# Editing a minibinder against a Bacteroidota helix-turn-helix protein

A phenylalanine near the end of one target helix presents its broad, water-avoiding ring to the binder. It belongs to a helix-turn-helix protein from Bacteroidota, possibly one domain of a longer chain, and the binder is a helical miniprotein of 91 residues.

Target sequence: MANFGYYIKIEREKREWTQTEFGAKIGINTSAISRIENGNQYFSKSKLKKLADLFQTDIQTVTDLFFADKFARESFKYKCSDTVFKVAEETAIYIKNGNSIQR

Starting binder: SVAERVRRLLREIIEAYKKAKRAIAEGAPEEEIDRLVREFERRFRRLLLVGIRGGRKMTEEERRAFIRAVFLASMYALGLEELRRRARRRR

Predicted complex (target, then binder):
């Protein structure tokens, strides 16, 4: 399973933590950690900051990994057309070039 | 560099996907398909490790390349799981 749960598993294993030990550190029970790592449950968005701190890594990178996984899984599950990704990319480029969609 | 390693690993992931997809389409034994899927997963693990080791030292360009590669690899992984599921239903 190549997803955000797999990223969490690699970071945990690198630190030689059990699922129970990691769960205690992040405030999630062991069975939920197992489901998250196997891709059967999404990680909690509200805990991304704590996860980044725990893994001593960049919050932007962890957040991007989380949403990239969510977009991939949801778009695949509902068979979204390529149009959605093209529009999202164009919108991001538009905003990055100093334009605001809130205008 | 991080960008070069990311590009190389993404190519390897795509090639591993193609091999597993072909094996599924040709009705290869489950053991062979399992082996090919593990090869795909091993490369995906290596890709993730590049970003983990890079950490905050990655430039914005390198981080973007890494996240893009992870997203694409994830789409290939989902496609592979679906192909296996369909093949099992068809016998």
């Amino acid at each position: 399973m190549a997803n955000f749960g797999y990223y969490i598993k690699i970071e945990r294993e690198k630190r030689e933590w059990t699922q129970t030990e990691f769960g205690a550190k992040i405030g999630i029970n062991t069975s939920a950690i197992s489901r998250i790592e196997n891709g059967n449950q999404y990680f909690s968005k509200s805990k991304l900051k704590k996860l980044a701190d725990l893994f001593q890594t960049d919050i932007q990178t962890v957040t991007d990994l989380f949403f990239a996984d969510k977009f991939a899984r949801e778009s695949f599950k509902y068979k979204c057309s390529d149009t959605v990704f093209k529009v999202a990319e164009e919108t991001a480029i538009y905003i990055k070039n100093g334009n605001s969609i809130q205008r | 560099s991080v960008a070069e390693r990311v590009r190389r690993l993404l190519r390897e992931i795509i090639e591993a996907y193609k091999k597993a997809k072909r094996a599924i389409a040709e009705g290869a034994p489950e053991e062979e398909i399992d082996r090919l899927v593990r090869e795909f997963e091993r490369r995906f693990r290596r890709l993730l490790l590049v970003g983990i080791r890079g950490g905050r030292k990655m430039t914005e360009e390198e981080r973007r390349a890494f996240i893009r590669a992870v997203f694409l690899a994830s789409m290939y992984a989902l496609g592979l799981e679906e192909l296996r599921r369909r093949a099992r239903r068809r016998r």

All structures and outcomes here are computational predictions, not experimental measurements. Each design edits the reference, the best binder so far, and is compared with it. Edited residues always belong to the binder.

## Design 1: R45->P and G79->N

Problem: R45, in helix 2, lies against target Y6 and I10, while G79, in helix 3, grazes target F76. What do proline and asparagine do here?

Solution: The design scores below the reference. Both positions keep their contacts. Proline lacks the backbone NH that a helix needs, a plausible cost, but the two edits cannot be separated.

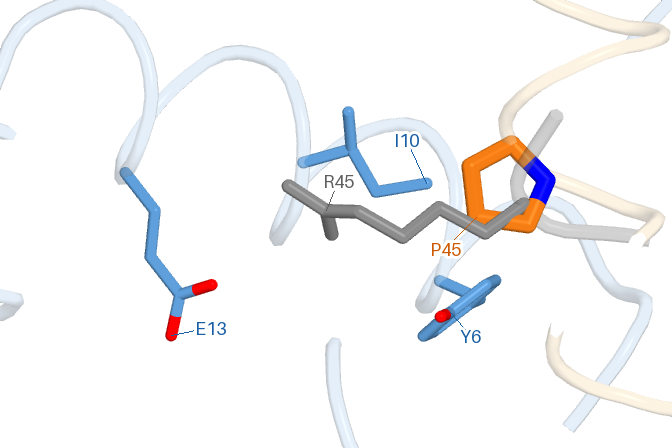
R45->P beside target Y6, I10 and E13, with the old side chain gray, the new one orange and target residues blue. Here and below, any dashes link polar atoms that lie close in one sampled model; the discussion ignores those that don't recur across predictions.

## Design 2: F44->H

Problem: F44, in helix 2, rests on target A2. Can a polar ring take its place?

Solution: Predicted binding is weaker. H44 leaves A2 and hydrogen-bonds to target N3, which probably does not repay the lost nonpolar packing.

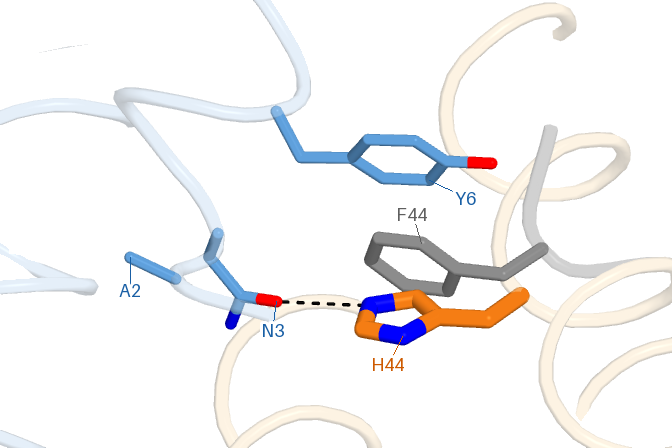
F44->H with target A2, N3 and Y6.

## Design 3: E41->Q and I52->V

Problem: In helix 2, E41 hardly reaches target M1 and Y6, and I52 sits against target Y7 and E11. What follows from removing a charge and shortening a side chain?

Solution: The pair is expected to enhance affinity and becomes the reference. Q41 packs against M1 and Y6 and hydrogen-bonds to the M1 backbone, something its amide can do as either donor or acceptor. V52 keeps Y7 and trades E11 for target T57. Either edit could supply the gain.

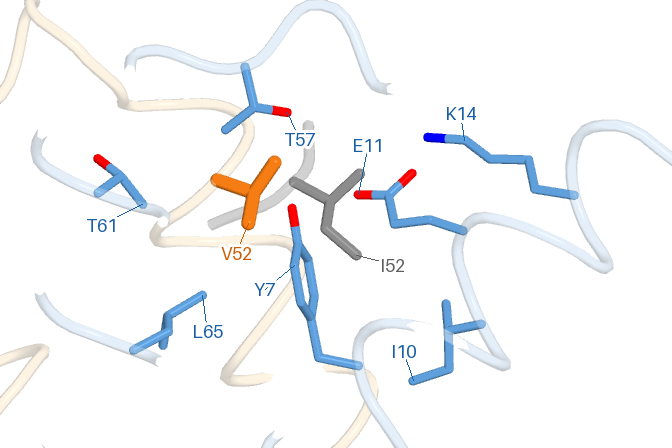
I52->V among target Y7, I10, E11, K14, T57, T61 and L65.

## Design 4: V52->A and F66->L

Problem: V52 touches target Y7 and T57, and F66, in helix 3, leans on target L65. How do smaller side chains fare?

Solution: The calculation disfavors them. The binder shifts, A52 meets target E11 and makes a backbone hydrogen bond to target K14, and L66 has no lasting contact. Together they may leave the nonpolar surface underfilled.

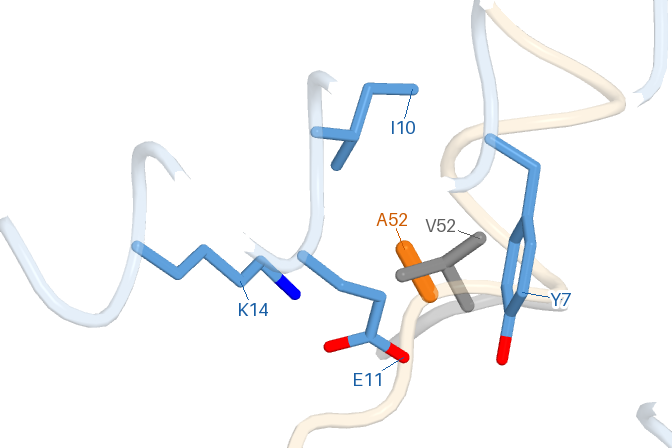
V52->A near target Y7, I10, E11 and K14, with the old binder overlaid on the new pose.

## Design 5: V2->P and Q41->E

Problem: V2, in helix 1, has no regular target partner, while Q41 engages target M1 and Y6. What happens with proline and the original glutamate?

Solution: The design ranks much lower. E41 still touches M1 but loses Y6 and the hydrogen bond. This fits a preference for the neutral amide, although P2, which makes no lasting target contact, may affect the fold.

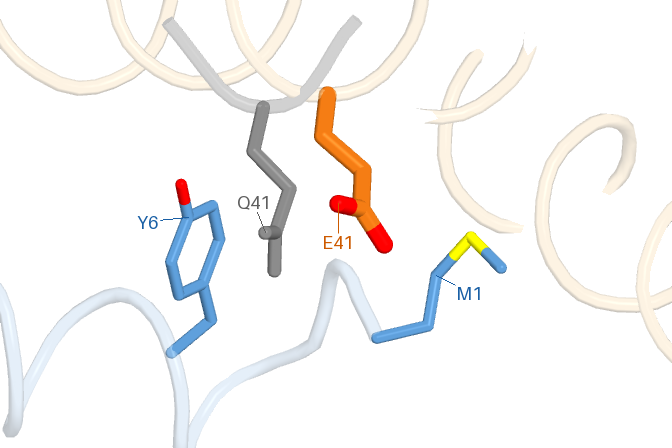
Q41->E beside target M1 and Y6.

## Design 6: Q41->W

Problem: Q41 both packs and hydrogen-bonds at the start of the target chain. How does a large ring compare?

Solution: This edit is expected to reduce affinity. W41 covers target M1 and Y6 without the backbone hydrogen bond, and binder F44 leaves target A2 and Y6. Bulk seems a poor substitute for a well-placed amide.

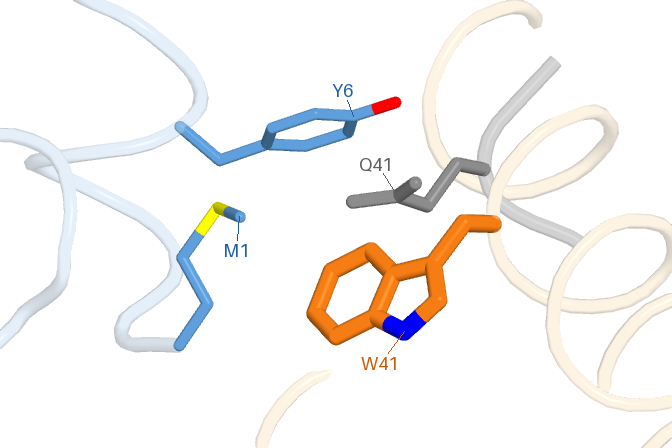
Q41->W beside target M1 and Y6.

## Design 7: F71->Q

Problem: Binder F71, in helix 3, nestles among target A68, F71, A72 and F85. Does glutamine suit this pocket?

Solution: Predicted binding is far weaker. Q71 retains only A68 and F85. A flexible polar chain probably cannot fill this nonpolar pocket as a flat ring does.

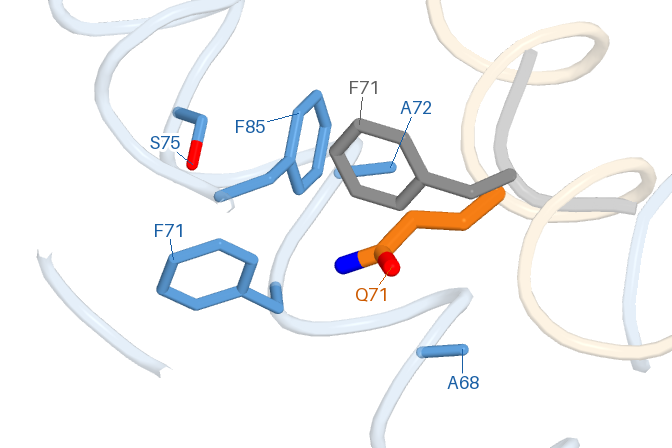
Binder F71->Q among target A68, F71, A72, S75 and F85.

## Design 8: V52->H

Problem: V52 lies against target Y7 and T57. What does histidine do there?

Solution: It scores far below the reference. H52 hydrogen-bonds to target K14 but gives up both old partners, and binder Q41 loses its bond to target M1. The larger ring may disturb how helix 2 sits.

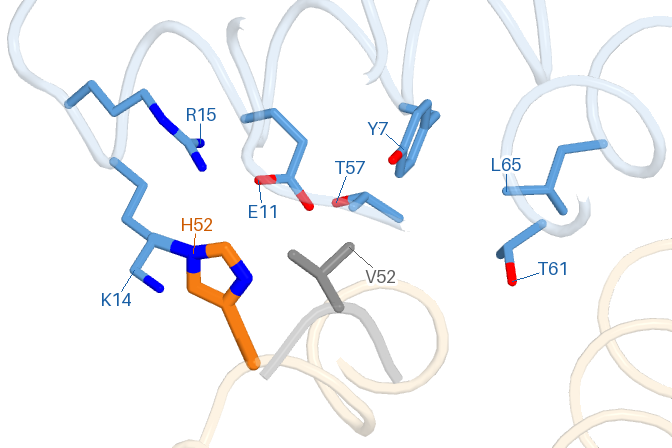
V52->H among target Y7, E11, K14, R15, T57, T61 and L65.

## Design 9: F40->M and V70->D

Problem: F40, in helix 2, brushes target A2, and V70, in helix 3, contacts target L65. How do methionine and aspartate compare?

Solution: The design ranks lower. M40 finds no stable partner, and D70 stays against L65. Holding a charge against leucine likely costs hydration without compensation, though neither edit is tested alone.

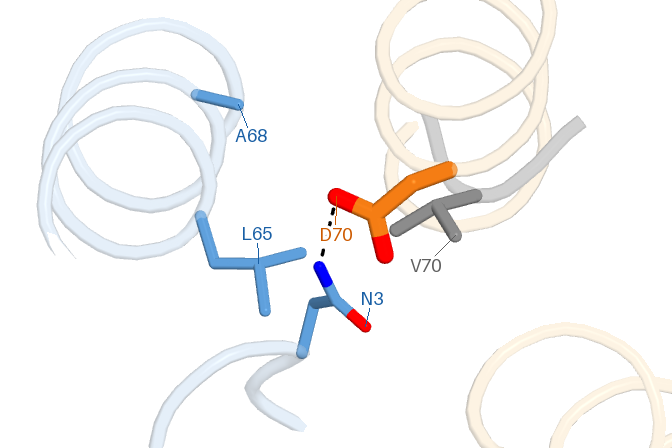
V70->D with target N3, L65 and A68.

## Design 10: M75->R

Problem: M75, in helix 3, lies across target A72 and F76. What changes with arginine?

Solution: Predicted binding is stronger, and this design becomes the reference. R75 keeps both contacts and adds a hydrogen bond to target S75. Its hydrocarbon stem can pack much like methionine, so the polar tip is the likely gain.

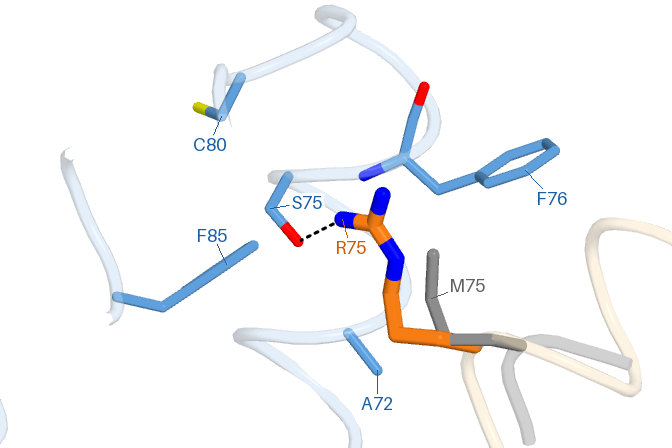
M75->R among target A72, S75, F76, C80 and F85.

## Design 11: R56->K

Problem: R56, in the loop between helices 2 and 3, touches target D58. Does the kind of positive side chain matter?

Solution: The ranking is essentially unchanged, so R56 stays. K56 also reaches D58, suggesting that either long, basic residue serves.

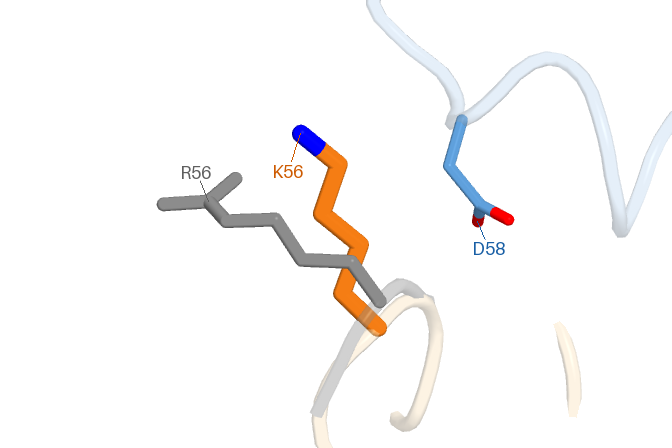
R56->K beside target D58.

## Design 12: R45->D

Problem: R45 stretches across target Y6 and I10. What is the effect of a short acid?

Solution: The calculation strongly disfavors it. D45 touches and hydrogen-bonds to Y6 but loses I10, and binder R63 loses its links to target D58 and T61. Short reach, reversed charge and aspartate's poor fit in helices may all contribute.

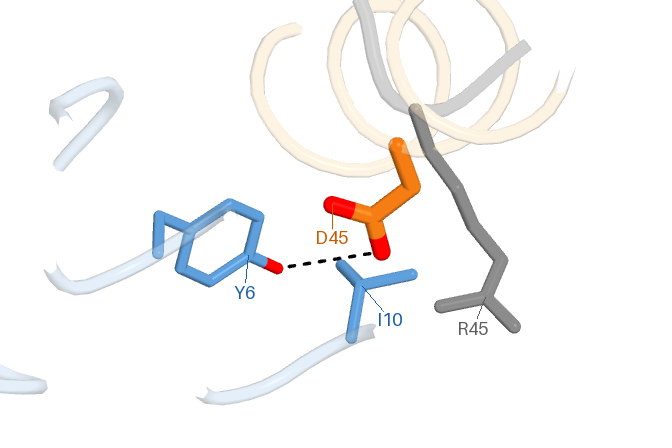
R45->D beside target Y6 and I10.

## Design 13: R63->Y and R68->L

Problem: In helix 3, R63 forms salt bridges with target D58 and D64, hydrogen-bonds to target T61 and touches target Q60. R68 just reaches target E89. Can neutral residues stand in?

Solution: The design scores below the reference. Y63 packs against T61 and D64 and hydrogen-bonds to D64, while L68 has no lasting contact. The missing salt bridges are the likeliest cause, though the edits come together.

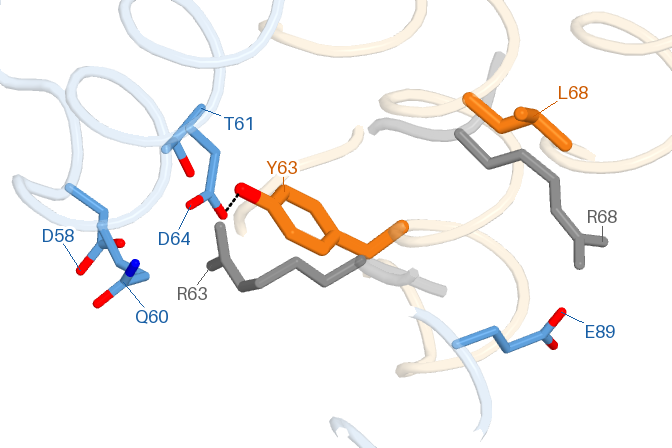
R63->Y and R68->L with target D58, Q60, T61, D64 and E89.

## Design 14: R45->S and G79->V

Problem: R45 covers target Y6 and I10, and G79 skims target F76. What do serine and valine bring?

Solution: They are expected to reduce affinity. S45 hydrogen-bonds to Y6 but loses the packing, and V79 gets no better hold on F76. The results at 45 fit a preference for a long, helix-friendly residue, although V79 may share the cost here.

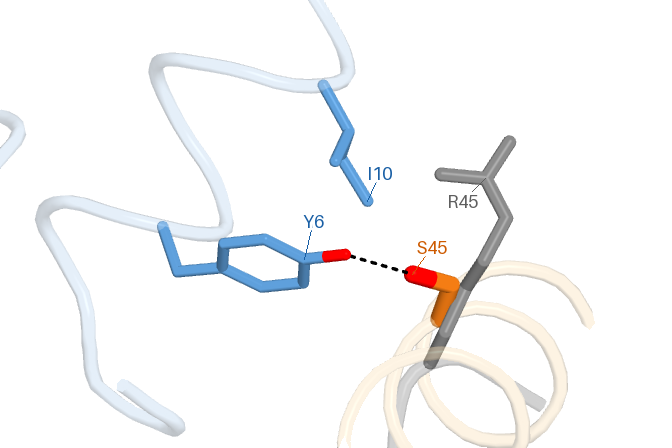
R45->S beside target Y6 and I10.

## Design 15: V52->R

Problem: V52 rests on target Y7, with acidic target E11 nearby. How does arginine fare?

Solution: It ranks far lower. R52 forms a salt bridge with E11, but leaves Y7 and brings its charge close to target K14 and R15. Repulsion and lost packing probably outweigh the new bridge.

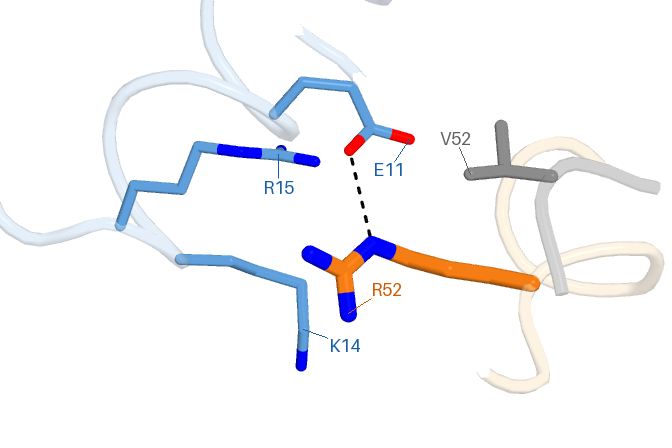
V52->R near target E11, K14 and R15, with the old binder overlaid on the new pose.

## Design 16: R75->M and L78->S

Problem: R75 engages target A72, S75 and F76, while L78, a helical turn away, contacts target R73 and F76. What do methionine and serine do?

Solution: Predicted binding is much weaker. Neither new residue holds a target contact. M75 does pack in earlier designs that have L78, so losing the leucine probably adds to the cost of giving up R75.

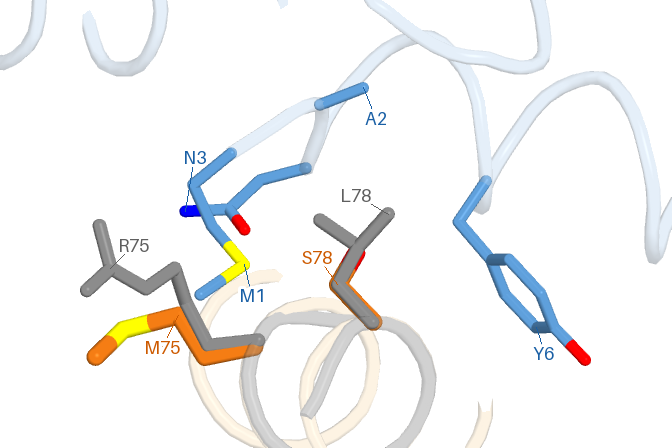
R75->M and L78->S with target M1, A2, N3 and Y6, the old binder overlaid on the new pose.

## Design 17: F66->Y

Problem: F66 presses against target L65. What difference does a hydroxyl make?

Solution: The design scores far below the reference. Y66 keeps L65, but binder V37 and Q41 lose contacts with target M1, and binder R56 leaves target D58. The hydroxyl may be hard to accommodate, though the local contact does not show why.

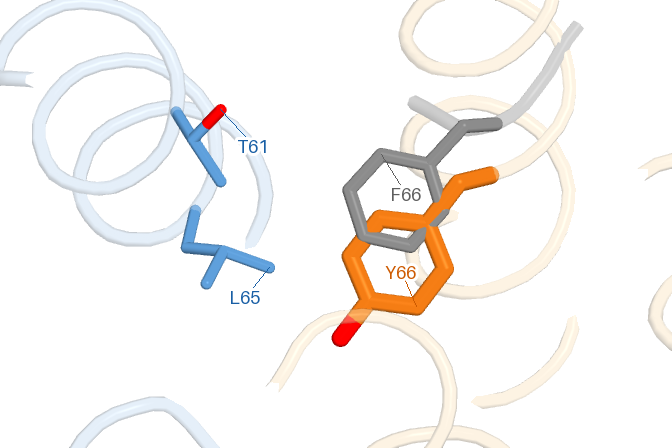
F66->Y beside target T61 and L65.

## Design 18: L78->F

Problem: L78 sits against target R73 and F76. How does an aromatic ring compare?

Solution: This edit is expected to reduce affinity sharply. F78 keeps both partners and adds target A72, so the contacts do not explain the result. The rigid ring may simply fit less well.

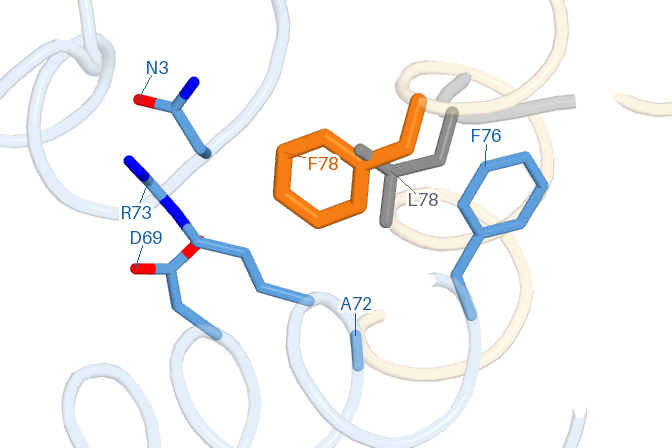
L78->F among target N3, D69, A72, R73 and F76.

## Design 19: R68->E and L78->N

Problem: R68 lightly touches target E89, and L78 packs against target R73 and F76. What follows from glutamate and asparagine?

Solution: The pair is strongly disfavored by the calculation. The binder shifts, and neither residue keeps a contact. N78 probably lacks the nonpolar surface needed at F76, and E68 may be repelled by E89; their shares are unknown.

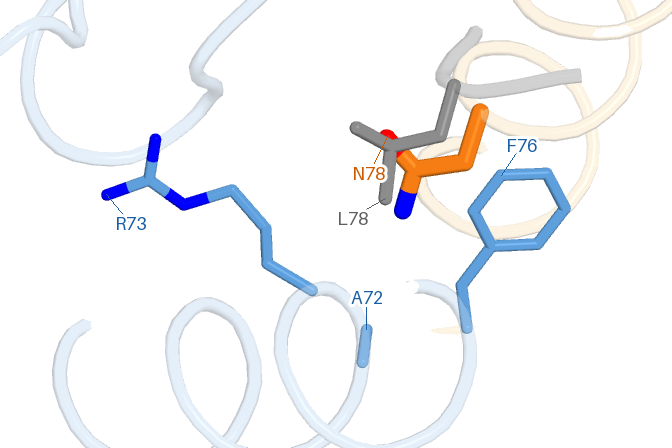
L78->N beside target A72, R73 and F76.

## What this target wants from a binder

The best binder is design 10, which carries E41->Q, I52->V and M75->R. It ranks far higher than the starting binder, and its interface is predicted with confidence.

Final binder: SVAERVRRLLREIIEAYKKAKRAIAEGAPEEEIDRLVREFQRRFRRLLLVGVRGGRKMTEEERRAFIRAVFLASRYALGLEELRRRARRRR

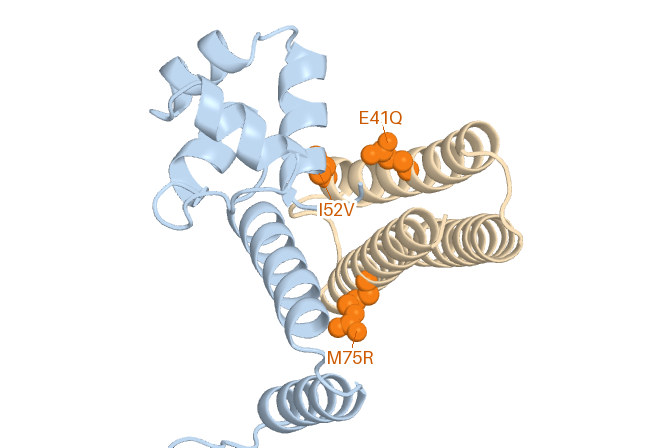
The final complex, with the target pale blue, the binder pale orange and side chains that differ from the start as orange spheres.

Along binder helix 3, the predictions favor closely fitted nonpolar side chains: F71 in the pocket of target F71, A72 and F85, F66 and V70 against target L65, and L78 against target R73 and F76. Arginine suits position 75, where it both packs and hydrogen-bonds to target S75. It also appears to suit position 63, facing acidic target D58 and D64. Loop position 56 accepts arginine or lysine.

Along binder helix 2, they favor a neutral amide at 41 for the target M1 backbone, phenylalanine at 44 against target A2 and Y6, the long arginine at 45 across target Y6 and I10, and a compact, branched residue at 52 against target Y7.

The predictions argue against polar replacements at the nonpolar positions, short side chains or proline at 45, and larger rings at 41, 66 or 78. A positive charge at 52, near target K14 and R15, is also disfavored. In these designs, a new hydrogen bond or salt bridge tends to help when the existing packing survives, and does not make up for packing that is lost.